# Reading an antibody interface on SoxA

A loop tryptophan, with antibody side chains gathered around it, is the landmark of this site on L-cysteine S-thiosulfotransferase subunit SoxA from Chlorobaculum tepidum. The binder is an antibody Fv, and its VH and VL chains are each numbered sequentially. All structures and binding effects here are computed, not measured.

Target sequence: EVNYQALVDADVKAFQGFFRKEFPDVKLEDFGNGVYALDEDARKQWKEMEEFPPYELDVEAGKALFNKPFANGKSLASCFPNGGAVRGMYPYFDEKRKEVVTLEMAINECRVANGEKPYAWEKGDIARVSAYIASISRGQKVDVKVKSKAAYDAYMKGKKFFYAKRGQLNMSCSGCHMEYAGRHLRAEIISPALGHTTHFPVFRSKWGEIGTLHRRYAGCSNNIGAKPFAPQSEEYRDLEFFQTVMSNGLKYNGPASRK

Starting design: VH: QLQLQESGPGLVKPSETLSLTCTVSGGSISDEWYYWGWIRQPPGKGLEWIGRIYYEGYTYYNPSLKSRVTISVDTSKNQFSLKLSSVTAADTAVYYCARTPYTSTGFFDYWGQGTLVTVSS VL: SYVLTQPPSVSVAPGQTARITCGGNDIGQGSVHWYQQPPGQAPVVVVYYDDSRPSGIPERFSGSNSGNTATLTISRVEAGDEAVYYCQVWDTSSKHYVFGGGTKLTVL

Modelled complex:
Amino acid sequence: EVNYQALVDADVKAFQGFFRKEFPDVKLEDFGNGVYALDEDARKQWKEMEEFPPYELDVEAGKALFNKPFANGKSLASCFPNGGAVRGMYPYFDEKRKEVVTLEMAINECRVANGEKPYAWEKGDIARVSAYIASISRGQKVDVKVKSKAAYDAYMKGKKFFYAKRGQLNMSCSGCHMEYAGRHLRAEIISPALGHTTHFPVFRSKWGEIGTLHRRYAGCSNNIGAKPFAPQSEEYRDLEFFQTVMSNGLKYNGPASRK
Amino acid sequence: QLQLQESGPGLVKPSETLSLTCTVSGGSISDEWYYWGWIRQPPGKGLEWIGRIYYEGYTYYNPSLKSRVTISVDTSKNQFSLKLSSVTAADTAVYYCARTPYTSTGFFDYWGQGTLVTVSS
Amino acid sequence: SYVLTQPPSVSVAPGQTARITCGGNDIGQGSVHWYQQPPGQAPVVVVYYDDSRPSGIPERFSGSNSGNTATLTISRVEAGDEAVYYCQVWDTSSKHYVFGGGTKLTVL
């Protein structure tokens, strides 16, 4: 019998080992802070901004949405245990459905199952609800399990996606966020891939609003001249699954502000 | 109540393009929770999936038909359509439109009544 | 391309149990859905995700899936159950919905 978790754990060790070698002065736990893990002065400036974070109103709106009664008298709170402190449960591989389930998928599934219209996928209320759930889940451990052949197949699809070159620039997620991590691209520093998913949803100054991980995936695809996949598609959910497994052992720290 | 209804010509000449429209009522084709698909069934034979579309235009097609298939959506009319080019007698079938939840491993929870398309000279 | 194999036909007496199989390499690693198609009608899903029933489908319809075989079981078969039954999966490697060839259930 194949021990899929052991195979995945070996990949995690190698992936995190790459970043420990490239950034020996950065604590593993700090990779969830993106570029602010790489430069102490940038991190101090960012922490000052986080005293009055731009997403604070989104968190409050998300709390209201989380508790707002549906027409049937239930609410999003009816679908999530632990009072909604569930960010650490997502993403996961659903062994009955044989697919990865993200937090955003679970939010809209709850709404549809209770006769409500789903939220739009990339921004708006889904990101506000996600922000609330993330805010009350800070410090939960990233501990994504890959226990079955079906889960491992989904993980491997995400892995293949992460390393596959695509678009007009013939570039991969790994090319930018591993090989060029820490380097300048115009006015920005390229963030290391380790810890990418732990801090979403993010309020990006470039967006002027809070948005989801999959909105960011689409933006990155456009930047390299590749057509984005649909939000919450199998491709992007498997990519999130792979990326989050690679961050096992870190802590969830969303929502966050970014540029 | 959600209903799907196929429409289009019942007779198509060989080498021409088969063109069908599915009209959705009692629901919105722009719902983020669903894909919209086409499935066909030659007389006396089994079901064959043709393809699916998400309302923003994102498609997957059956590899055996991919070179000849186009599925498109018109959200203003609450419709999606099928075009199958270069048809032969083998394309004679009942054509169904159907809905599936946005999950990648989903099932077709609503089907149209089906429309027979005959490919004949 | 992934292939699902069903027996072409199954005959049972009224009140008995019909078992319709769907064979596929490692089908137990997927999620299997079952459709009933009465003569001249569109298919209707009767079991999804291996063993769940939609609202309105009697509990005498049940499903299982393990190893290389999924099974639709219809207990206390009635004349109205006479139809062709199809299994279906999603093949994640080819991004392809795959149907079995169909099994005609005859109630004698």
């Amino acid at each position: 019998e194949v021990n899929y978790q052991a195979l995945v754990d070996a990949d995690v060790k190698a992936f995190q080992g790459f970043f420990r070698k490239e950034f020996p002065d950065v604590k593993l736990e700090d990779f969830g802070n993106g570029v602010y893990a790489l430069d102490e002065d940038a991190r101090k400036q960012w922490k000052e901004m986080e005293e009055f974070p731009p997403y604070e109103l989104d968190v409050e709106a998300g709390k209201a949405l989380f508790n707002k009664p549906f027409a049937n008298g239930k609410s999003l709170a009816s679908c999530f245990p632990n009072g909604g402190a569930v960010r650490g449960m997502y993403p996961y591989f659903d062994e009955k459905r044989k697919e990865v389930v993200t937090l955003e998928m679970a939010i809209n599934e709850c709404r549809v199952a209770n006769g409500e219209k789903p939220y739009a996928w990339e921004k708006g209320d889904i990101a506000r609800v996600s922000a609330y759930i993330a805010s009350i889940s800070r410090g939960q451990k990233v501990d994504v399990k890959v226990k079955s052949k079906a889960a491992y197949d989904a993980y491997m699809k995400g892995k293949k996606f992460f390393y596959a070159k695509r678009g007009q620039l013939n570039m991969s997620c790994s090319g930018c966020h591993m090989e060029y991590a820490g380097r300048h691209l115009r006015a920005e520093i390229i963030s290391p891939a380790l810890g990418h998913t732990t801090h979403f949803p993010v309020f990006r100054s470039k967006w002027g609003e809070i948005g989801t991980l999959h909105r960011r995936y689409a933006g990155c695809s456009n930047n390299i001249g590749a057509k984005p996949f649909a939000p919450q598609s199998e491709e992007y959910r498997d990519l999130e699954f792979f990326q989050t497994v690679m961050s096992n052992g870190l802590k969830y720290n969303g929502p966050a502000s970014r540029k | 109540q959600l209903q799907l209804q196929e429409s289009g010509p019942g007779l198509v000449k060989p080498s021409e393009t088969l063109s069908l429209t599915c009209t959705v009522s009692g629901g919105s084709i722009s719902d983020e929770w669903y894909y919209w698909g086409w499935i066909r069934q030659p007389p006396g034979k089994g079901l064959e999936w043709i393809g699916r579309i998400y309302y923003e235009g994102y498609t997957y097609y059956n590899p055996s038909l991919k070179s000849r298939v186009t599925i498109s959506v018109d959200t203003s009319k609450n419709q999606f359509s099928l075009k199958l080019s270069s048809v032969t007698a083998a394309d004679t079938a009942v054509y169904y439109c159907a809905r599936t939840p946005y999950t990648s491993t989903g099932f077709f929870d609503y089907w149209g009544q089906g429309t027979l398309v005959t490919v004949s000279s | 391309s992934y292939v699902l194999t069903q027996p072409p036909s199954v005959s049972v007496a009224p009140g008995q149990t019909a078992r319709i199989t769907c064979g596929g390499n490692d089908i137990g690693q997927g999620s299997v859905h079952w459709y009933q198609q009465p003569p001249g009608q569109a298919p209707v899903v009767v079991v999804y995700y291996d063993d769940s029933r939609p609202s309105g489908i009697p509990e005498r319809f049940s499903g299982s899936n393990s190893g290389n075989t999924a099974t639709l079981t219809i207990s206390r078969v009635e004349a109205g159950d006479e139809a062709v039954y199809y299994c279906q999966v999603w093949d994640t490697s080819s991004k392809h919905y795959v149907f079995g060839g169909g099994t005609k259930l005859t109630v004698l």

In the starting model, that tryptophan, SoxA W121, meets VH E32, W33, Y54 and Y102. VL faces SoxA K96, R97 and K157, while both chains reach SoxA E234 and E235. Each design below is compared with its parent, the best design up to that point.

## CDR-H3 and the VL loops beside it

How does VH T103S + VL D26Y compare with the parent in affinity? It is predicted to fall far short. In the parent, VH T103 rests against SoxA E99, and VL D26 grazes SoxA K149. The new design cannot be placed reliably on the target, so its contacts are unknown. Serine lacks threonine's methyl group, and tyrosine replaces a negative charge near a lysine with a bulky ring. Either change could be responsible, and neither is kept.

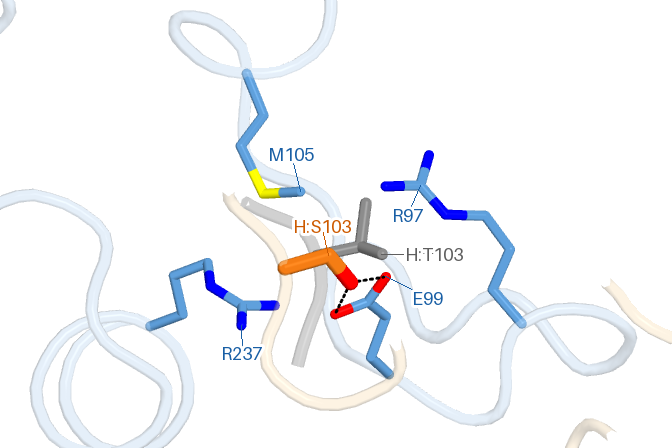
VH T103S near SoxA R97, E99, M105 and R237, with the old side chain gray, the new one orange and target residues blue. The close-ups each come from a single predicted structure, whose polar contacts are dashed; a bond that most other predictions lack is treated as absent in the text.

Does VL T92A reduce affinity? No, predicted affinity stays about the same. In CDR-L3, threonine hydrogen-bonds to SoxA K157, whereas alanine only brushes SoxA K157 and E234. The threonine's bond therefore seems to bring little net benefit, as is common when water can serve as an alternative partner. The parent stays.

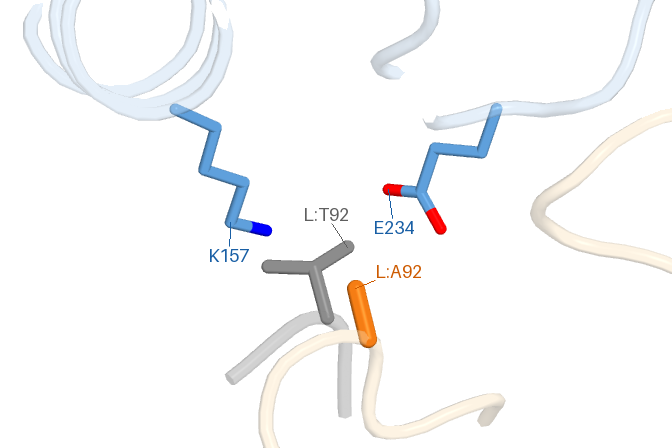
VL T92A beside SoxA K157 and E234.

What is the predicted effect of VL T92E on binding? Neutral. Glutamate lies against SoxA K157 and replaces the hydrogen bond with a salt bridge, but it also approaches the negative SoxA E234. Nearby, VL K95 loses its salt bridge to SoxA E235 and comes close to the positive SoxA K157, while VH S104 gains a hydrogen bond to SoxA E234. Gains and penalties plausibly cancel in this patch of mixed charge, and the substitution is set aside.

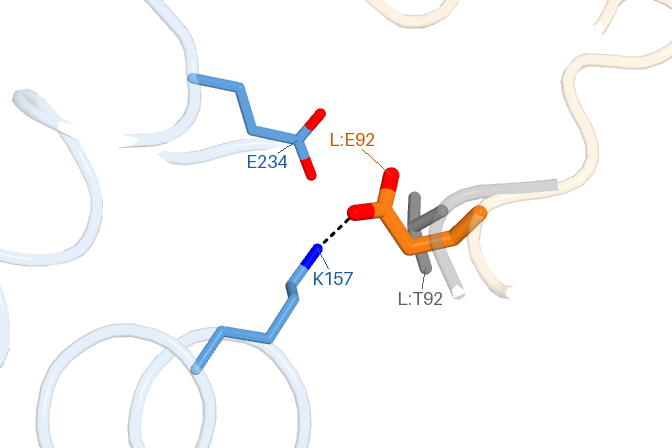
VL T92E with SoxA K157 and E234.

Does VH T103S + VL W90G weaken or strengthen the binder's grip? It greatly weakens the modelled grip. The parent has VH T103 against SoxA E99 and VL W90, in CDR-L3, lightly touching SoxA E234. The design yields no dependable bound arrangement and is dropped. Exchanging tryptophan for glycine could remove support for the neighboring loops. However, both poor designs so far contain VH T103S, so the loss cannot be assigned to the tryptophan alone.

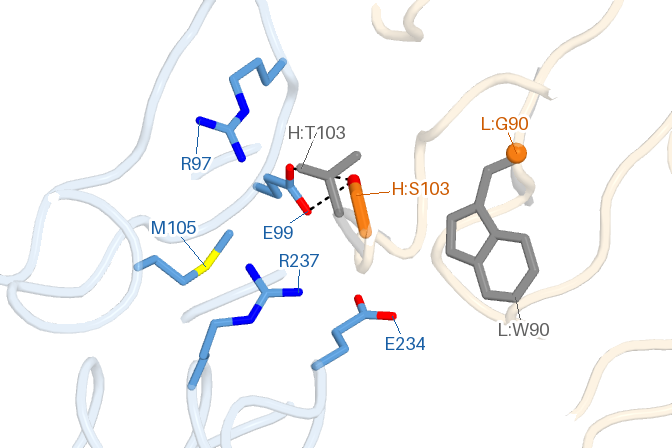
VH T103S + VL W90G with SoxA R97, E99, M105, E234 and R237.

Is binding preserved with VL T92S? It is predicted to be preserved and improved. Serine hydrogen-bonds to SoxA K157 just as threonine does, so the contacts do not explain the gain. Since alanine and glutamate bring no benefit, one possibility is that this position suits a hydroxyl on a small, unbranched side chain. This design becomes the parent.

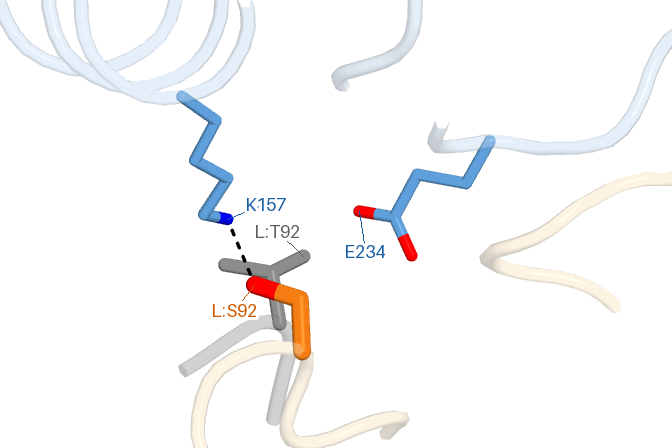
VL T92S next to SoxA K157 and E234.

## VH around SoxA W121

How does VH Y102V compare with the parent? Its computed binding is far poorer. The CDR-H3 tyrosine presses against SoxA W121 and Q232 and hydrogen-bonds to the backbone of SoxA P231. With valine, the binder's placement becomes uncertain. A short aliphatic side chain probably cannot replace either the broad ring or the hydroxyl at its tip. Tyrosine stays.

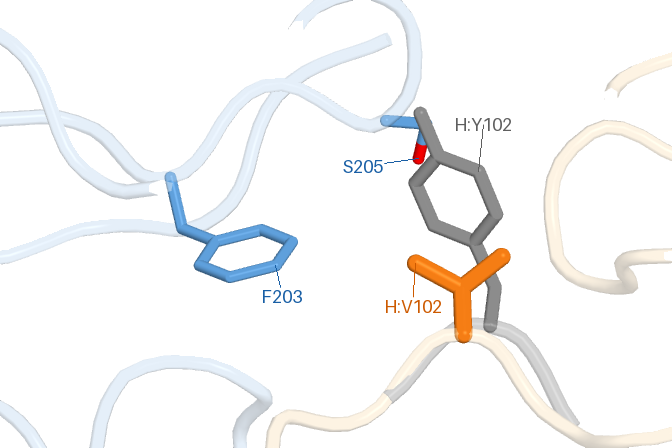
VH Y102V, with the parent overlaid on the new pose and SoxA F203 and S205 drawn.

Does VH E32L lower affinity? No, the prediction leaves it about where it is. In CDR-H1, glutamate lies against SoxA A120 and W121 and makes a backbone hydrogen bond to the latter. Leucine loses that bond but keeps the packing and extends it to SoxA P118. Meanwhile, VH D31 loses contact with that proline, and VL D26 gains a salt bridge to SoxA K149. The charge at VH 32 appears dispensable, but the parent is retained.

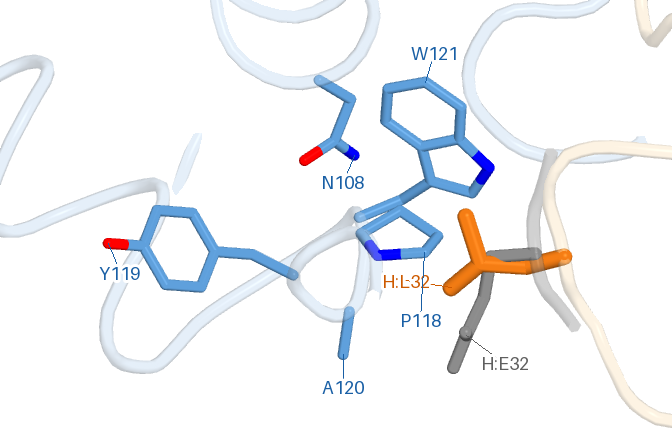
VH E32L among SoxA N108, P118, Y119, A120 and W121.

## CDR-L1 near SoxA K149 and A150

What is the expected effect of VL Q29A on binding? Neutral. Glutamine hydrogen-bonds to the backbone of SoxA A150, while alanine only skims SoxA K98 and A150. Elsewhere, VL D26 gains a salt bridge to SoxA K149 and VL Y49 a backbone hydrogen bond to SoxA K96, but VL W90 loses a hydrogen bond to SoxA E234. These shifts may offset one another, and alanine is not carried forward.

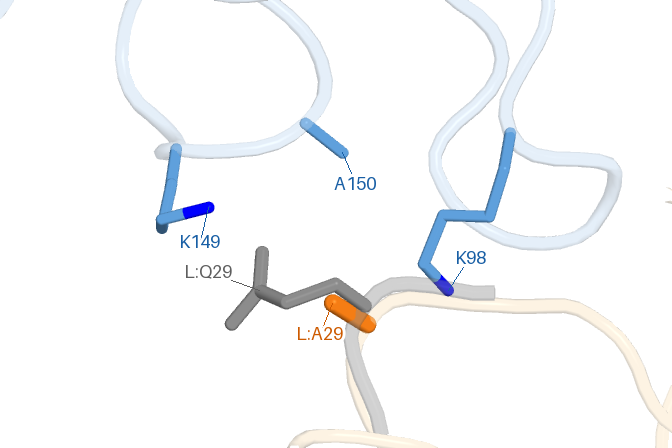
VL Q29A near SoxA K98, K149 and A150.

Does VL Q29S loosen or tighten the hold on SoxA? It tightens the predicted hold. Serine also gives up glutamine's hydrogen bond, making only glancing contact with SoxA K98, K149 and A150. The salt bridge from VL D26 to SoxA K149 appears again, but it also accompanies alanine and is unlikely to be the whole explanation. Here VL S92 gains a hydrogen bond to SoxA E234, and VL W90 keeps its own, suggesting an indirect benefit in how VL sits. The parent now carries VL Q29S + T92S.

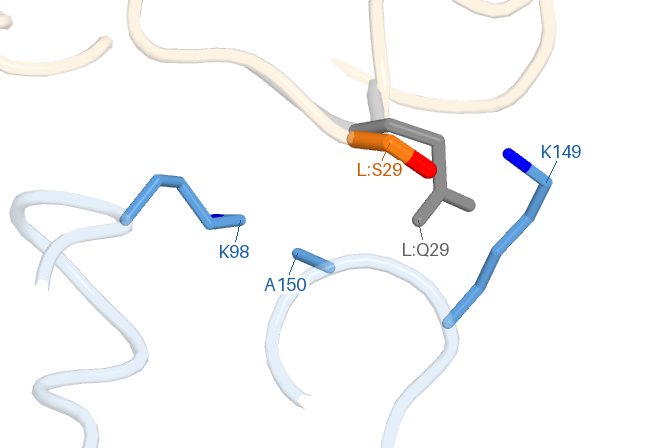
VL Q29S alongside SoxA K98, K149 and A150.

## The SoxA K96 loop and the wider interface

Is binding preserved with VL D51Y? No, predicted binding is sharply reduced. This CDR-L2 aspartate forms a salt bridge with SoxA K96, whereas tyrosine merely leans on the lysine. VL S31 gains packing against SoxA R97, but VH E32 loses contact with SoxA P118. Hydrogen bonds from VH S104 to SoxA R237 and from VL W90 to SoxA E234 also disappear. Packing seems a poor replacement for charge pairing here, and aspartate stays.

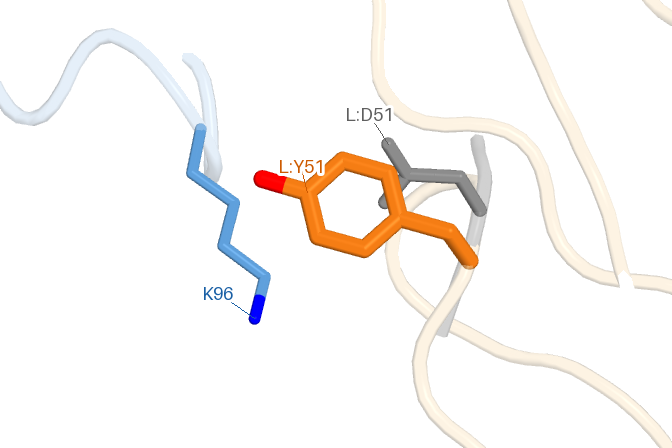
VL D51Y beside SoxA K96.

How does VH D31I + VL D51W measure up to the parent? It falls well below it in predicted affinity. In the parent, VH D31 rests on SoxA P118 and VL D51 pairs with SoxA K96. The design gives no trustworthy complex and is discarded. Another aromatic replacement for VL D51 faring badly fits a need for the charge, although the CDR-H1 isoleucine may contribute too.

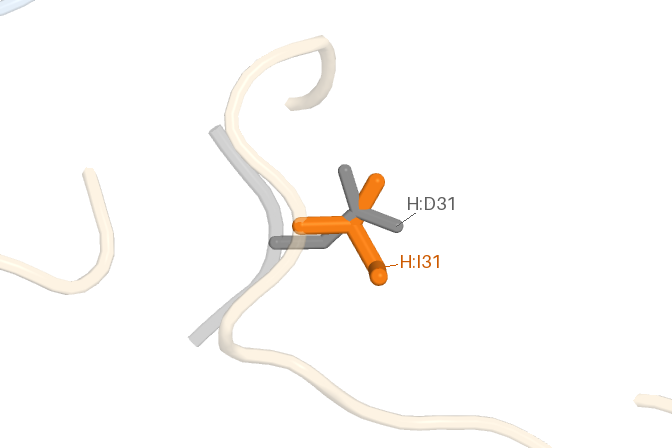
VH D31I, with the parent superimposed on the new pose.

Does VH T103D + VL S52W reduce affinity? Yes, the computed reduction is large. The parent sets VH T103 against SoxA E99, and VL S52 hydrogen-bonds to SoxA K96. The new contacts cannot be read because the binding geometry is unreliable. Aspartate might repel the glutamate, and tryptophan might crowd the lysine, but the pair does not separate these effects. Neither is kept.

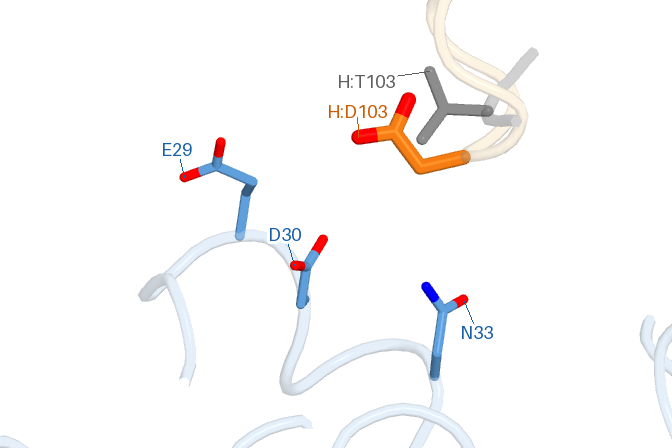
VH T103D, with the parent overlaid on the new pose and SoxA E29, D30 and N33 drawn.

What is the modelled effect of VL G30R + S52D on binding? Positive. At VL 30, in CDR-L1, arginine makes only marginal contact with SoxA K98, as glycine does. At VL 52, aspartate turns the hydrogen bond with SoxA K96 into a salt bridge. Elsewhere, VH S104 loses its hydrogen bond to SoxA R237. More negative charge beside the lysine is a plausible reason for the gain, but neither substitution is tested alone. Both pass into the parent.

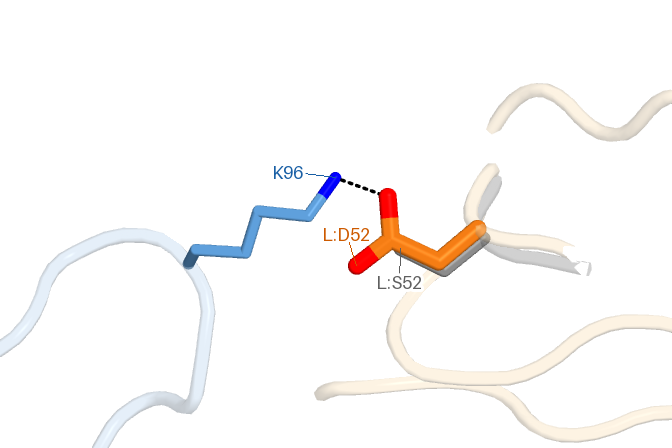
VL S52D next to SoxA K96.

Does VL Y49D weaken or strengthen the grip? It is predicted to weaken it severely. Tyrosine lies along SoxA K96 and R97 and makes a backbone hydrogen bond to the lysine. With aspartate, no convincing bound structure emerges. Lysine and arginine have long hydrocarbon stems as well as charged tips, and this position probably needs a ring to cover those stems more than it needs an acid. The parent stands.

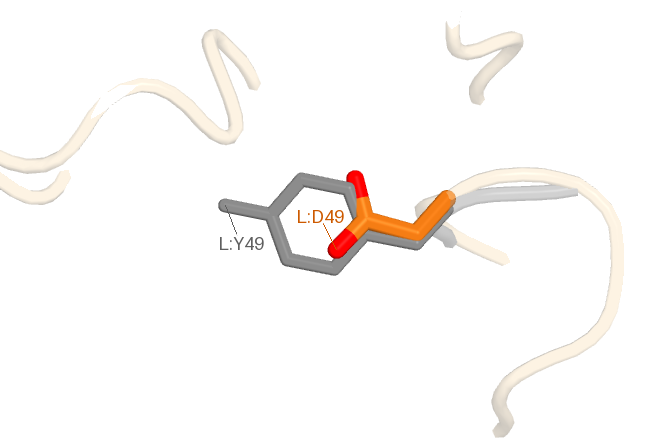
VL Y49D, with the parent laid over the new pose.

## The whole interface

The best design overall carries VL Q29S + G30R + S52D + T92S, with VH unchanged. Its predicted binding is far better than that of the starting design, and its interface is modelled with confidence.

Final design: VH: QLQLQESGPGLVKPSETLSLTCTVSGGSISDEWYYWGWIRQPPGKGLEWIGRIYYEGYTYYNPSLKSRVTISVDTSKNQFSLKLSSVTAADTAVYYCARTPYTSTGFFDYWGQGTLVTVSS VL: SYVLTQPPSVSVAPGQTARITCGGNDIGSRSVHWYQQPPGQAPVVVVYYDDDRPSGIPERFSGSNSGNTATLTISRVEAGDEAVYYCQVWDSSSKHYVFGGGTKLTVL

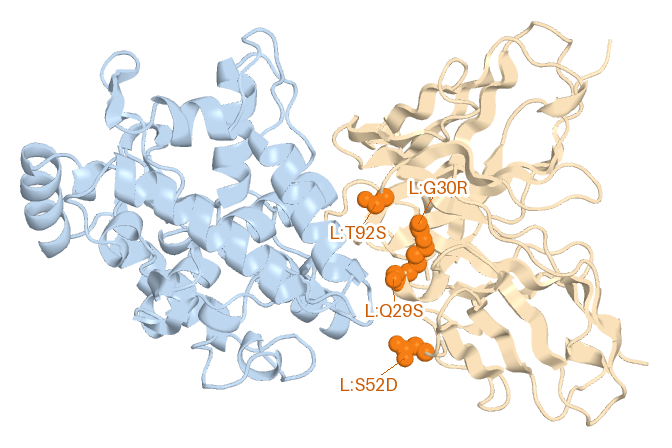
The whole final complex, with SoxA pale blue, the binder pale orange and side chains that differ from the start as orange spheres.

## What SoxA asks of a binder

Around SoxA W121, the predictions favor aromatic packing, with tyrosine at VH 102 much preferred to valine. VH W33 also covers this tryptophan and the neighboring helix, though it is never varied. At SoxA E99, the final model relies on packing by VH T103 and hydrogen bonding by VH S104. Keeping that threonine is the cautious choice, since its replacements fare badly but appear only in pairs.

At SoxA K96 and R97, the predictions favor an aromatic side chain at VL 49 and an acid at VL 51, joined by VL D52, which is supported only together with VL R30. Serine is the preferred residue among those tried at VL 29 and 92, and these positions, like VH 32, tolerate change.

The predictions argue against shrinking the contact tyrosines, putting bulky aromatics in place of VL D51, or adding an acid simply because a positive target residue is nearby. Charge appears most useful where it preserves existing packing and meets no neighboring like charge.